# Designing a minibinder against a winged helix-turn-helix regulator

The target was a winged helix-turn-helix transcriptional regulator from Emcibacteraceae.

Target sequence: MGNQGPEISKSELKKYIDTCVCLNIRKASRAVTRLYDEALQGTGVRYTQLIILMVLDHLDNITVSGLAEELVMDTSTVARNLRPLEKQKLISVIPGKDRRQRIVSLTDKGHDVVKDGLQHWRVAQQKITENFTPDDFLSHLSSINNISDVVQRIAEPSSAVAPVVSPDGFAGPR

Starting binder: MLTLEDFLKRFEELRKNGSFQELLNLWAQFRRDNAESDSEDQEIVTQIMFDAYKAIIDGEESSSQ

In silico complex, binder last:
Amino acid sequence: MGNQGPEISKSELKKYIDTCVCLNIRKASRAVTRLYDEALQGTGVRYTQLIILMVLDHLDNITVSGLAEELVMDTSTVARNLRPLEKQKLISVIPGKDRRQRIVSLTDKGHDVVKDGLQHWRVAQQKITENFTPDDFLSHLSSINNISDVVQRIAEPSSAVAPVVSPDGFAGPR
Amino acid sequence: MLTLEDFLKRFEELRKNGSFQELLNLWAQFRRDNAESDSEDQEIVTQIMFDAYKAIIDGEESSSQ
């Protein structure tokens, strides 16, 4: 440590760690994901796999890049998650009209896994919702969506220059 | 300012032709616009929104389409 910087005490560092937005969100995500994985025991898939299959069931055919956008995941991360699903014959991957694109779709076996997985998924959904009042639950869900929207606006180059006026004329509360 | 009457009308439209995210946004808007008003209307819209959420996750919405 050079002479130019103040030394951060361990108690100050703990306060920074405890208040870190990113760490708090990651801890919540891991805890929630573990609950869903526990509910999915016996289905042959983990939560991340099930959500990919559910999105494919909804969209029918989609490129790997399109799937990554829907899931808010890196394309490489999606590709790694797709490999075991293809090996299990839960999805089909074929060339698109642009031969550089890969089209992903759900197989009949994949549809069966989604159907079975949804029964287990509902158990986790019910455990979460029953531990909050309706108002608290909806507020939490709305807050999570709002955090994502705000952060996305911050990350866009144009949003750092001027006040943002939404397409609906919403300027946001002060 | 979103009134209860406006909420109910838009909620019915979104239930038929909209997404869950639009419903949640409408609910959140009502709560912001009416944050300092009578809590009875807020309880009504919250129960309506929560009942819709429960119907969706329980699979009851797929039979009505």

All structures and outcomes here were computed from predictions of the binding interface, not measured.

## 1. Position 27

Changing the binder's tryptophan 27 to leucine made the modelled interface deteriorate sharply. On helix 2 of the starting parent, Trp27 lay against target Leu138 and Ser139, whereas leucine reached only Leu138. The binder also shifted, its Phe20 losing target Leu141 and its Leu24 losing target Ser142. The broad indole ring probably helped seat the whole helix.

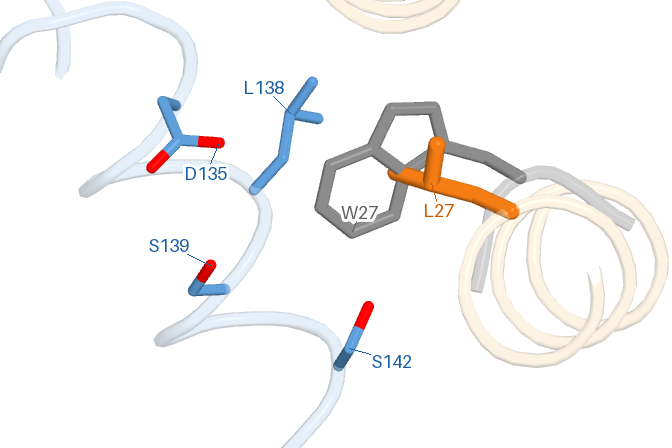
Tryptophan 27 (gray) to leucine (orange), with target Asp135, Leu138, Ser139 and Ser142 in blue. Only one of the repeated predictions is pictured each time, with dashes for its possible hydrogen bonds; some don't hold up in repeat predictions, and the text doesn't count them.

## 2. Position 24

With leucine 24 changed to asparagine, the variant was far less likely to bind, by the model. This helix 2 leucine had touched target Leu138, Leu141 and Ser142, but asparagine kept only the serine. A polar amide was presumably a poor partner for the target's leucines.

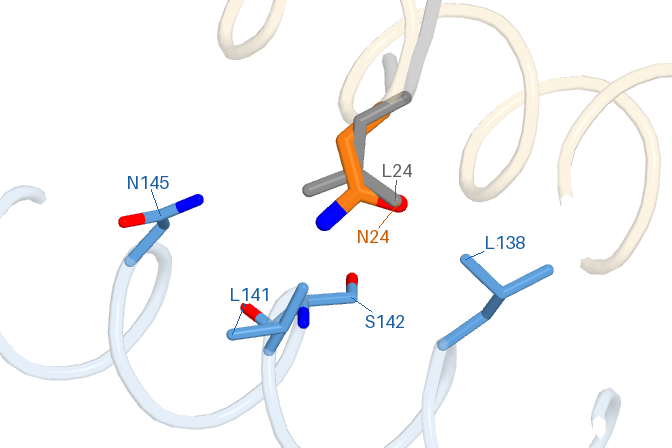
Leucine 24 to asparagine, beside target Leu138, Leu141 and Ser142.

## 3. Positions 21 and 32

Changing glutamine 21 to glutamate and arginine 32 to isoleucine, both on helix 2, left the modelled interface about as good, and the parent was kept. Gln21 had grazed target Asn145, while glutamate sat near the negative target Asp149 without an evident net penalty. Neither residue at 32 held a steady target contact.

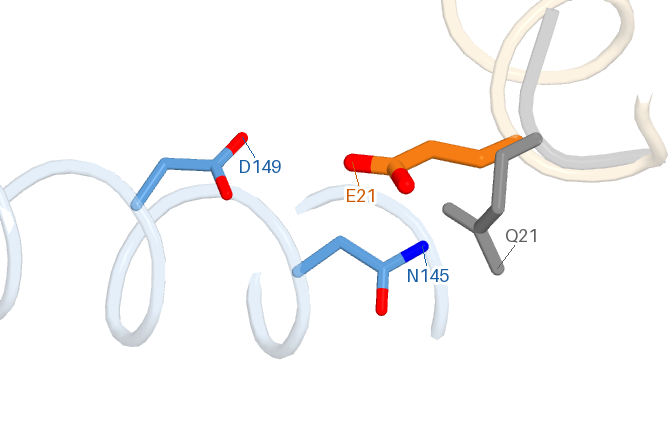
Glutamine 21 to glutamate, near target Asn145 and Asp149.

## 4. Position 57

Isoleucine 57 to tyrosine, on helix 3, made no real difference in the model and was not retained. Both residues rested against target Trp121 and made a backbone hydrogen bond to target Arg122, so the ring apparently added little.

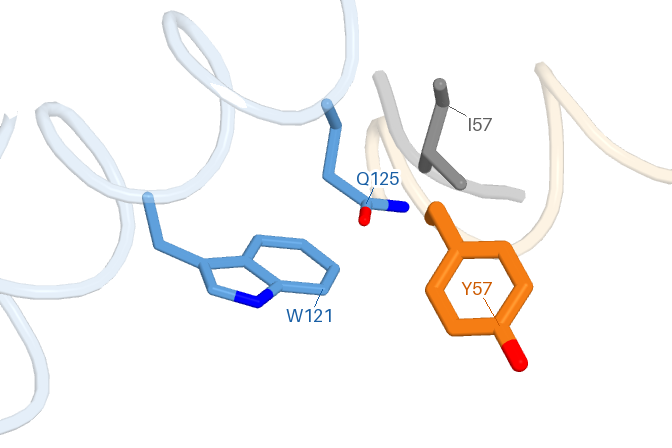
Isoleucine 57 to tyrosine, with target Trp121 and Gln125.

## 5. Position 20

The modelled interface deteriorated greatly on changing phenylalanine 20 to glutamate. From helix 2, the ring had covered target Leu141, and the variant could no longer be placed reliably. Burying a charge against that leucine was probably too costly.

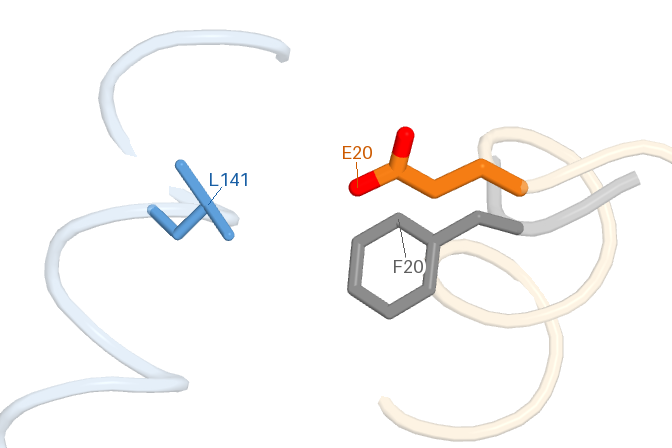
Phenylalanine 20 to glutamate near target Leu141, with the variant laid onto the parent's pose.

## 6. Positions 32 and 53

Arginine 32 to serine, together with tyrosine 53 to glycine, made binding much less likely in the model, which found no convincing arrangement. On helix 3, Tyr53 had hydrogen-bonded to target Gln125 and pressed against target Thr129 and Phe137. Since Arg32 had no stable partner, losing the ring to a helix-weakening glycine was the likelier cause, though it was not isolated.

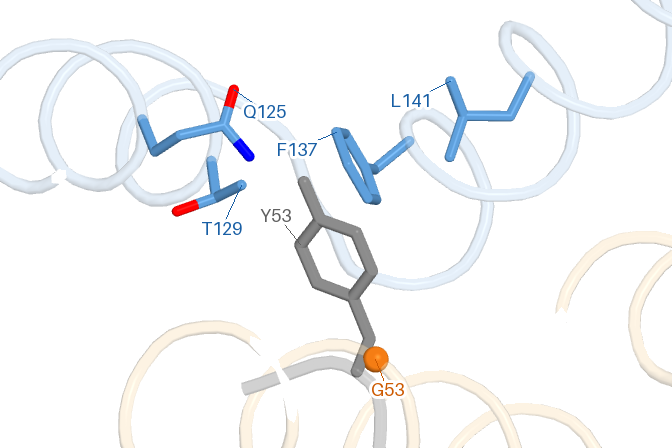
Tyrosine 53 to glycine, facing target Gln125, Thr129 and Phe137.

## 7. Position 21

After changing glutamine 21 to histidine, the modelled interface held roughly level. The ring made fuller contact with target Asn145 than glutamine had, but this brought no clear benefit, and the parent stayed.

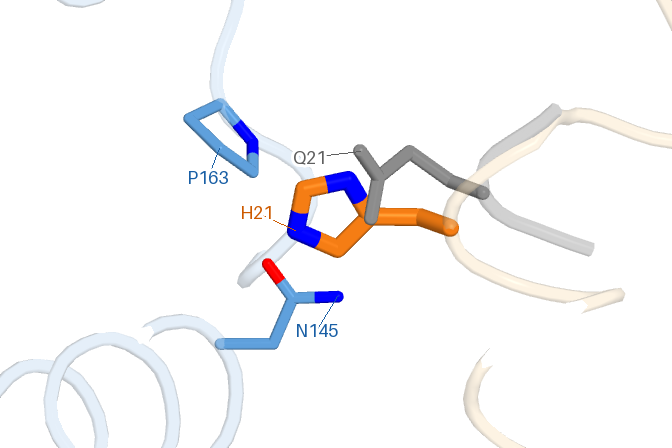
Glutamine 21 to histidine, with target Asn145 and Pro163.

## 8. Position 58

Changing aspartate 58 to methionine improved the modelled interface, and this variant became the parent. The helix 3 residue traded a hydrogen bond to target Gln126 for packing against target Arg122. Arginine has a hydrocarbon stretch below its charged tip, which may have suited the flexible, nonpolar methionine.

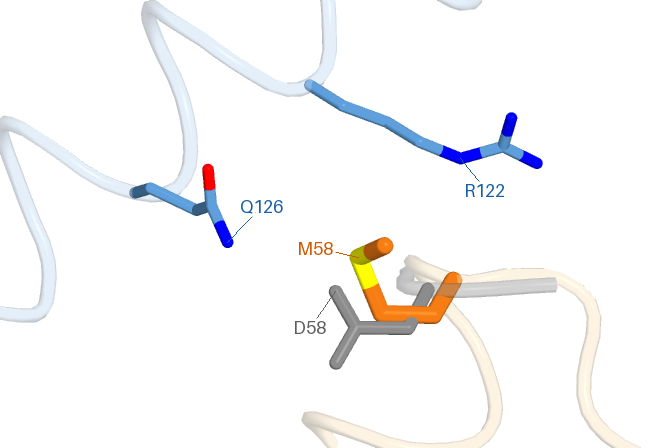
Aspartate 58 to methionine, beside target Arg122 and Gln126.

## 9. Positions 24 and 53

A variant combining leucine 24 to arginine with tyrosine 53 to phenylalanine was far less likely to bind, by the model, and its placement was uncertain. In the parent, Leu24 met target Leu141 and Ser142, and Tyr53 hydrogen-bonded to target Gln125. A bulky charge beside the target leucine plausibly did the harm, although the tyrosine hydroxyl was removed too.

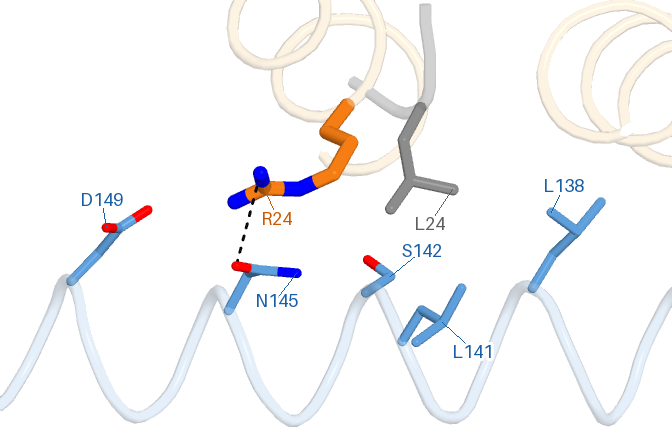
Leucine 24 to arginine, near target Leu138, Leu141 and Ser142.

## 10. Positions 20 and 24

Phenylalanine 20 to leucine and leucine 24 to proline caused a severe deterioration of the modelled interface, leaving no dependable pose. Both original residues had touched target Leu141. Proline may have distorted helix 2, and the smaller side chain at 20 may have fallen short, but these effects could not be separated.

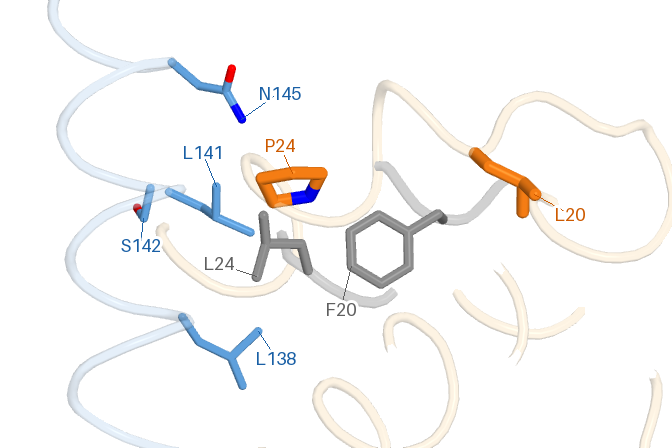
Phenylalanine 20 to leucine and leucine 24 to proline, opposite target Leu138, Leu141 and Ser142.

## 11. Positions 20 and 31

Pairing phenylalanine 20 to leucine with arginine 31 to glutamate made predicted binding far less likely, and the model could not settle on a complex. Arg31, on helix 2, had formed a salt bridge with target Asp135, which glutamate would be expected to repel. Losing the Phe20 ring from target Leu141 may also have contributed.

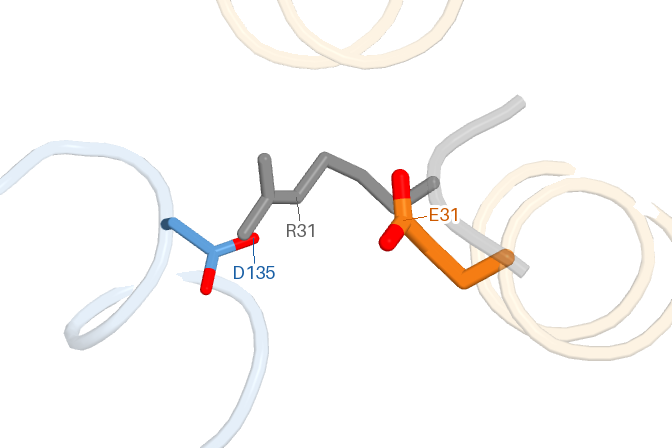
Arginine 31 to glutamate, with target Asp135.

## 12. Positions 21 and 53

With glutamine 21 changed to arginine and tyrosine 53 to phenylalanine, the modelled interface improved, and both changes were carried forward. In the parent, Gln21 touched and hydrogen-bonded to target Asn145. Arginine still lay against that residue, bonded to its backbone and added a salt bridge with target Asp149. Phe53 gave up the hydrogen bond to target Gln125 but stayed against target Thr129 and Phe137.

The new charge pair was a plausible source of the gain, though neither change was tried alone. The hydroxyl at 53 appeared dispensable, which pointed toward Arg24 as the trouble in variant 9.

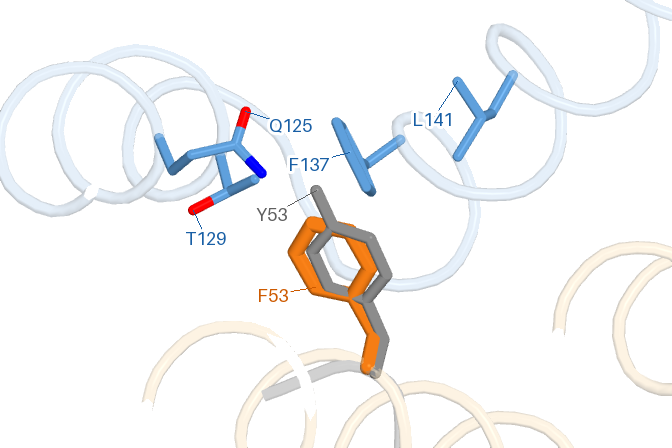
Tyrosine 53 to phenylalanine, among target Gln125, Thr129, Phe137 and Leu141.

## 13. Position 50

Phenylalanine 50 to methionine, on helix 3, made the modelled interface deteriorate. Methionine kept the ring's contacts with target Pro134 and Phe137 and added target Leu138, but binder Phe20 lost target Leu141. The rigid ring may have held the binder in a better overall position than a flexible chain could.

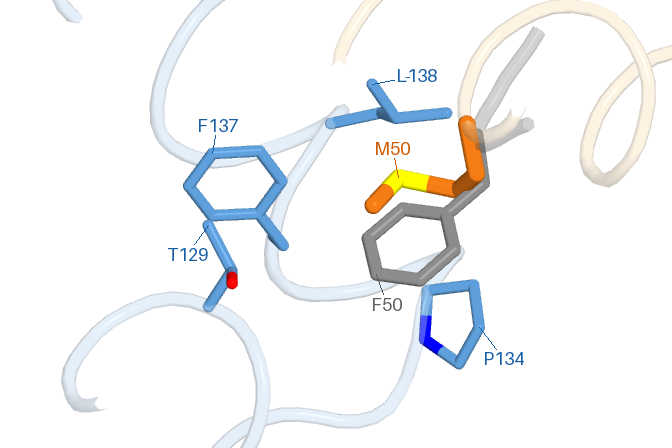
Phenylalanine 50 to methionine, beside target Pro134, Phe137 and Leu138.

## 14. Positions 46 and 50

Threonine 46 to serine plus phenylalanine 50 to methionine gave a variant less likely to bind, by the model. On helix 3, Thr46 had leaned on target Pro134 and Asp135, while serine, lacking the methyl group, hydrogen-bonded to Asp135 instead. Met50 behaved as before, and binder Phe20 again lost target Leu141. Serine evidently did not rescue the methionine change.

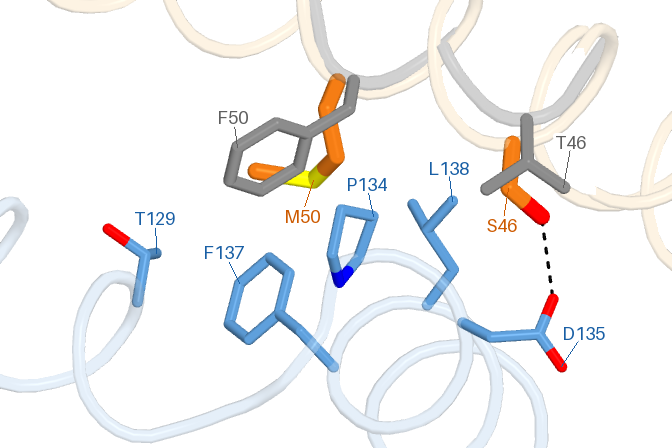
Threonine 46 to serine and phenylalanine 50 to methionine, with target Pro134, Asp135, Phe137 and Leu138.

## 15. Positions 27 and 50

The modelled interface deteriorated steeply when tryptophan 27 went to leucine and phenylalanine 50 to leucine, and no trustworthy pose emerged. In the parent, Trp27 covered target Asp135, Leu138 and Ser139, and Phe50 covered target Pro134 and Phe137. Leu27 alone had already been very damaging, so the cost of Leu50 remained unknown.

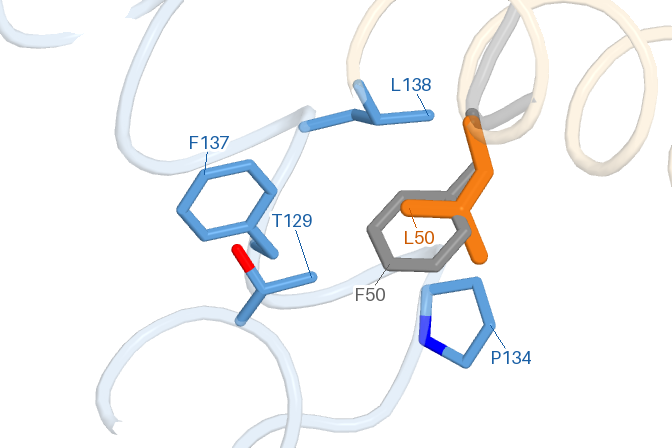
Phenylalanine 50 to leucine, near target Thr129, Pro134 and Phe137.

## 16. Positions 54 and 57

Changing lysine 54 to methionine and isoleucine 57 to serine, both on helix 3, improved the modelled interface and produced a new parent. Lys54 had lacked a lasting contact, whereas methionine reached target Thr129. Serine gave up target Trp121, kept the backbone bond to target Arg122 and gained a hydrogen bond to target Gln125. Binder Phe53 also picked up target Leu141. The added packing, the polar bond or both could have been responsible.

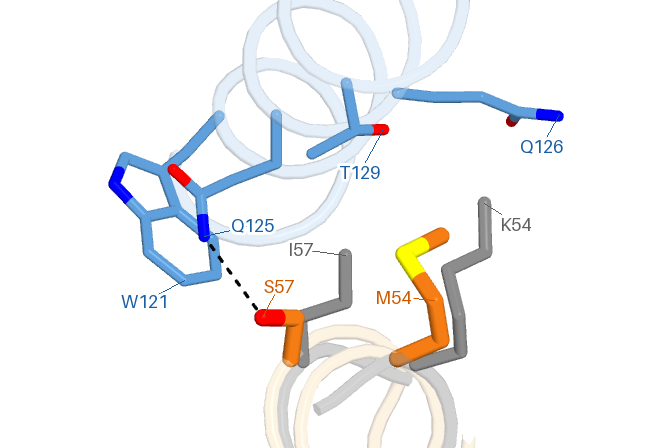
Lysine 54 to methionine and isoleucine 57 to serine, with target Trp121, Gln125 and Thr129.

## 17. Positions 31 and 53

Arginine 31 to proline with phenylalanine 53 to methionine left the variant much less likely to bind, by the model. Proline lost the salt bridge to target Asp135 and may have strained helix 2. Met53 kept target Phe137 but lost target Thr129 and Leu141. Binder Arg32 took over the salt bridge, and binder Phe50 exchanged target Thr129 for Leu138, yet these adjustments did not compensate.

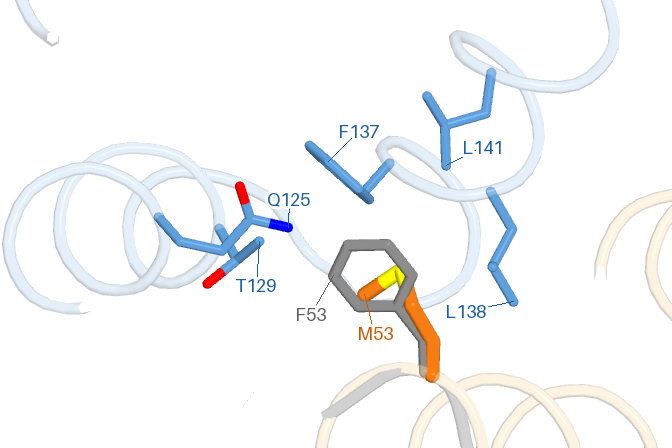
Phenylalanine 53 to methionine, facing target Thr129, Phe137 and Leu141.

## 18. Positions 57 and 59

On changing serine 57 to methionine and glycine 59 to glutamine, the modelled interface deteriorated. Met57 retained the backbone bond to target Arg122 but replaced the hydrogen bond to target Gln125 with packing against Gln125 and Gln126. Binder Phe50 and Met54 both lost target Thr129, perhaps because helix 3 was nudged away. Loop residue 59 only brushed target Arg122 either way, although losing glycine's flexibility may have mattered.

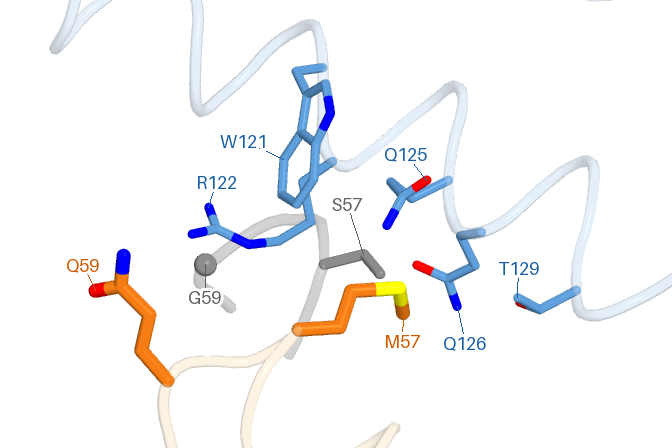
Serine 57 to methionine and glycine 59 to glutamine, near target Arg122, Gln125, Gln126 and Thr129.

## 19. Position 49

Methionine 49 to leucine left binding about as likely in the model, so the parent was retained. Either hydrophobic side chain reached from helix 3 to target Leu138.

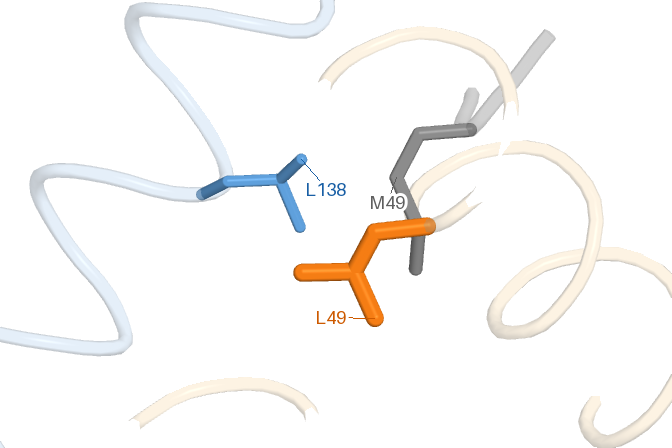
Methionine 49 to leucine, beside target Leu138.

## The final design

The best design was variant 16, whose modelled interface was confidently predicted and greatly improved over the start. It carried Arg21, Phe53, Met54, Ser57 and Met58.

Final sequence: MLTLEDFLKRFEELRKNGSFRELLNLWAQFRRDNAESDSEDQEIVTQIMFDAFMAISMGEESSSQ

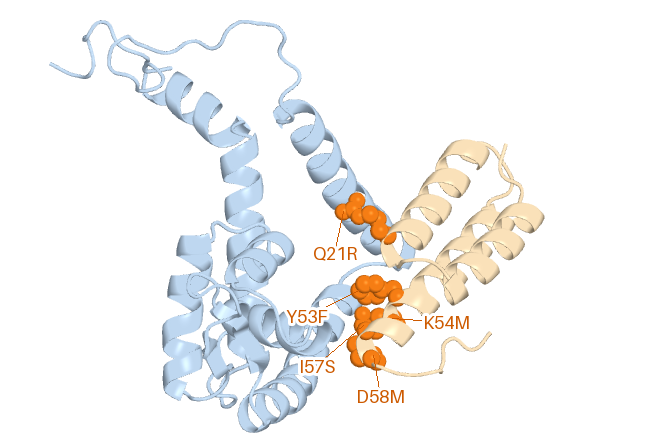
The final complex, with the target pale blue, the binder pale orange and side chains differing from the start as orange spheres.

## What this target wants from a binder

The predictions favored a hydrophobic face on binder helices 2 and 3, covering target Pro134, Phe137, Leu138 and Leu141. Single changes supported aromatic rings at binder positions 20, 27 and 50 and leucine at 24. Combined changes suggested a ring at 53 as well, while 49 accepted methionine or leucine.

Around that core, the favored binder set Arg31 and Arg21 against target Asp135 and Asp149, respectively, and Met58 against target Arg122. It also placed Met54 on target Thr129 and bonded Ser57 to target Gln125. Of the retained changes, only Met58 was shown to help the prediction on its own.

The predictions disfavored smaller or more flexible replacements for the core rings, and polar or charged residues at binder positions 20 and 24. Variants with proline in helix 2, a reversed charge at 31 or methionine at 57 also fared poorly, though each carried a second change.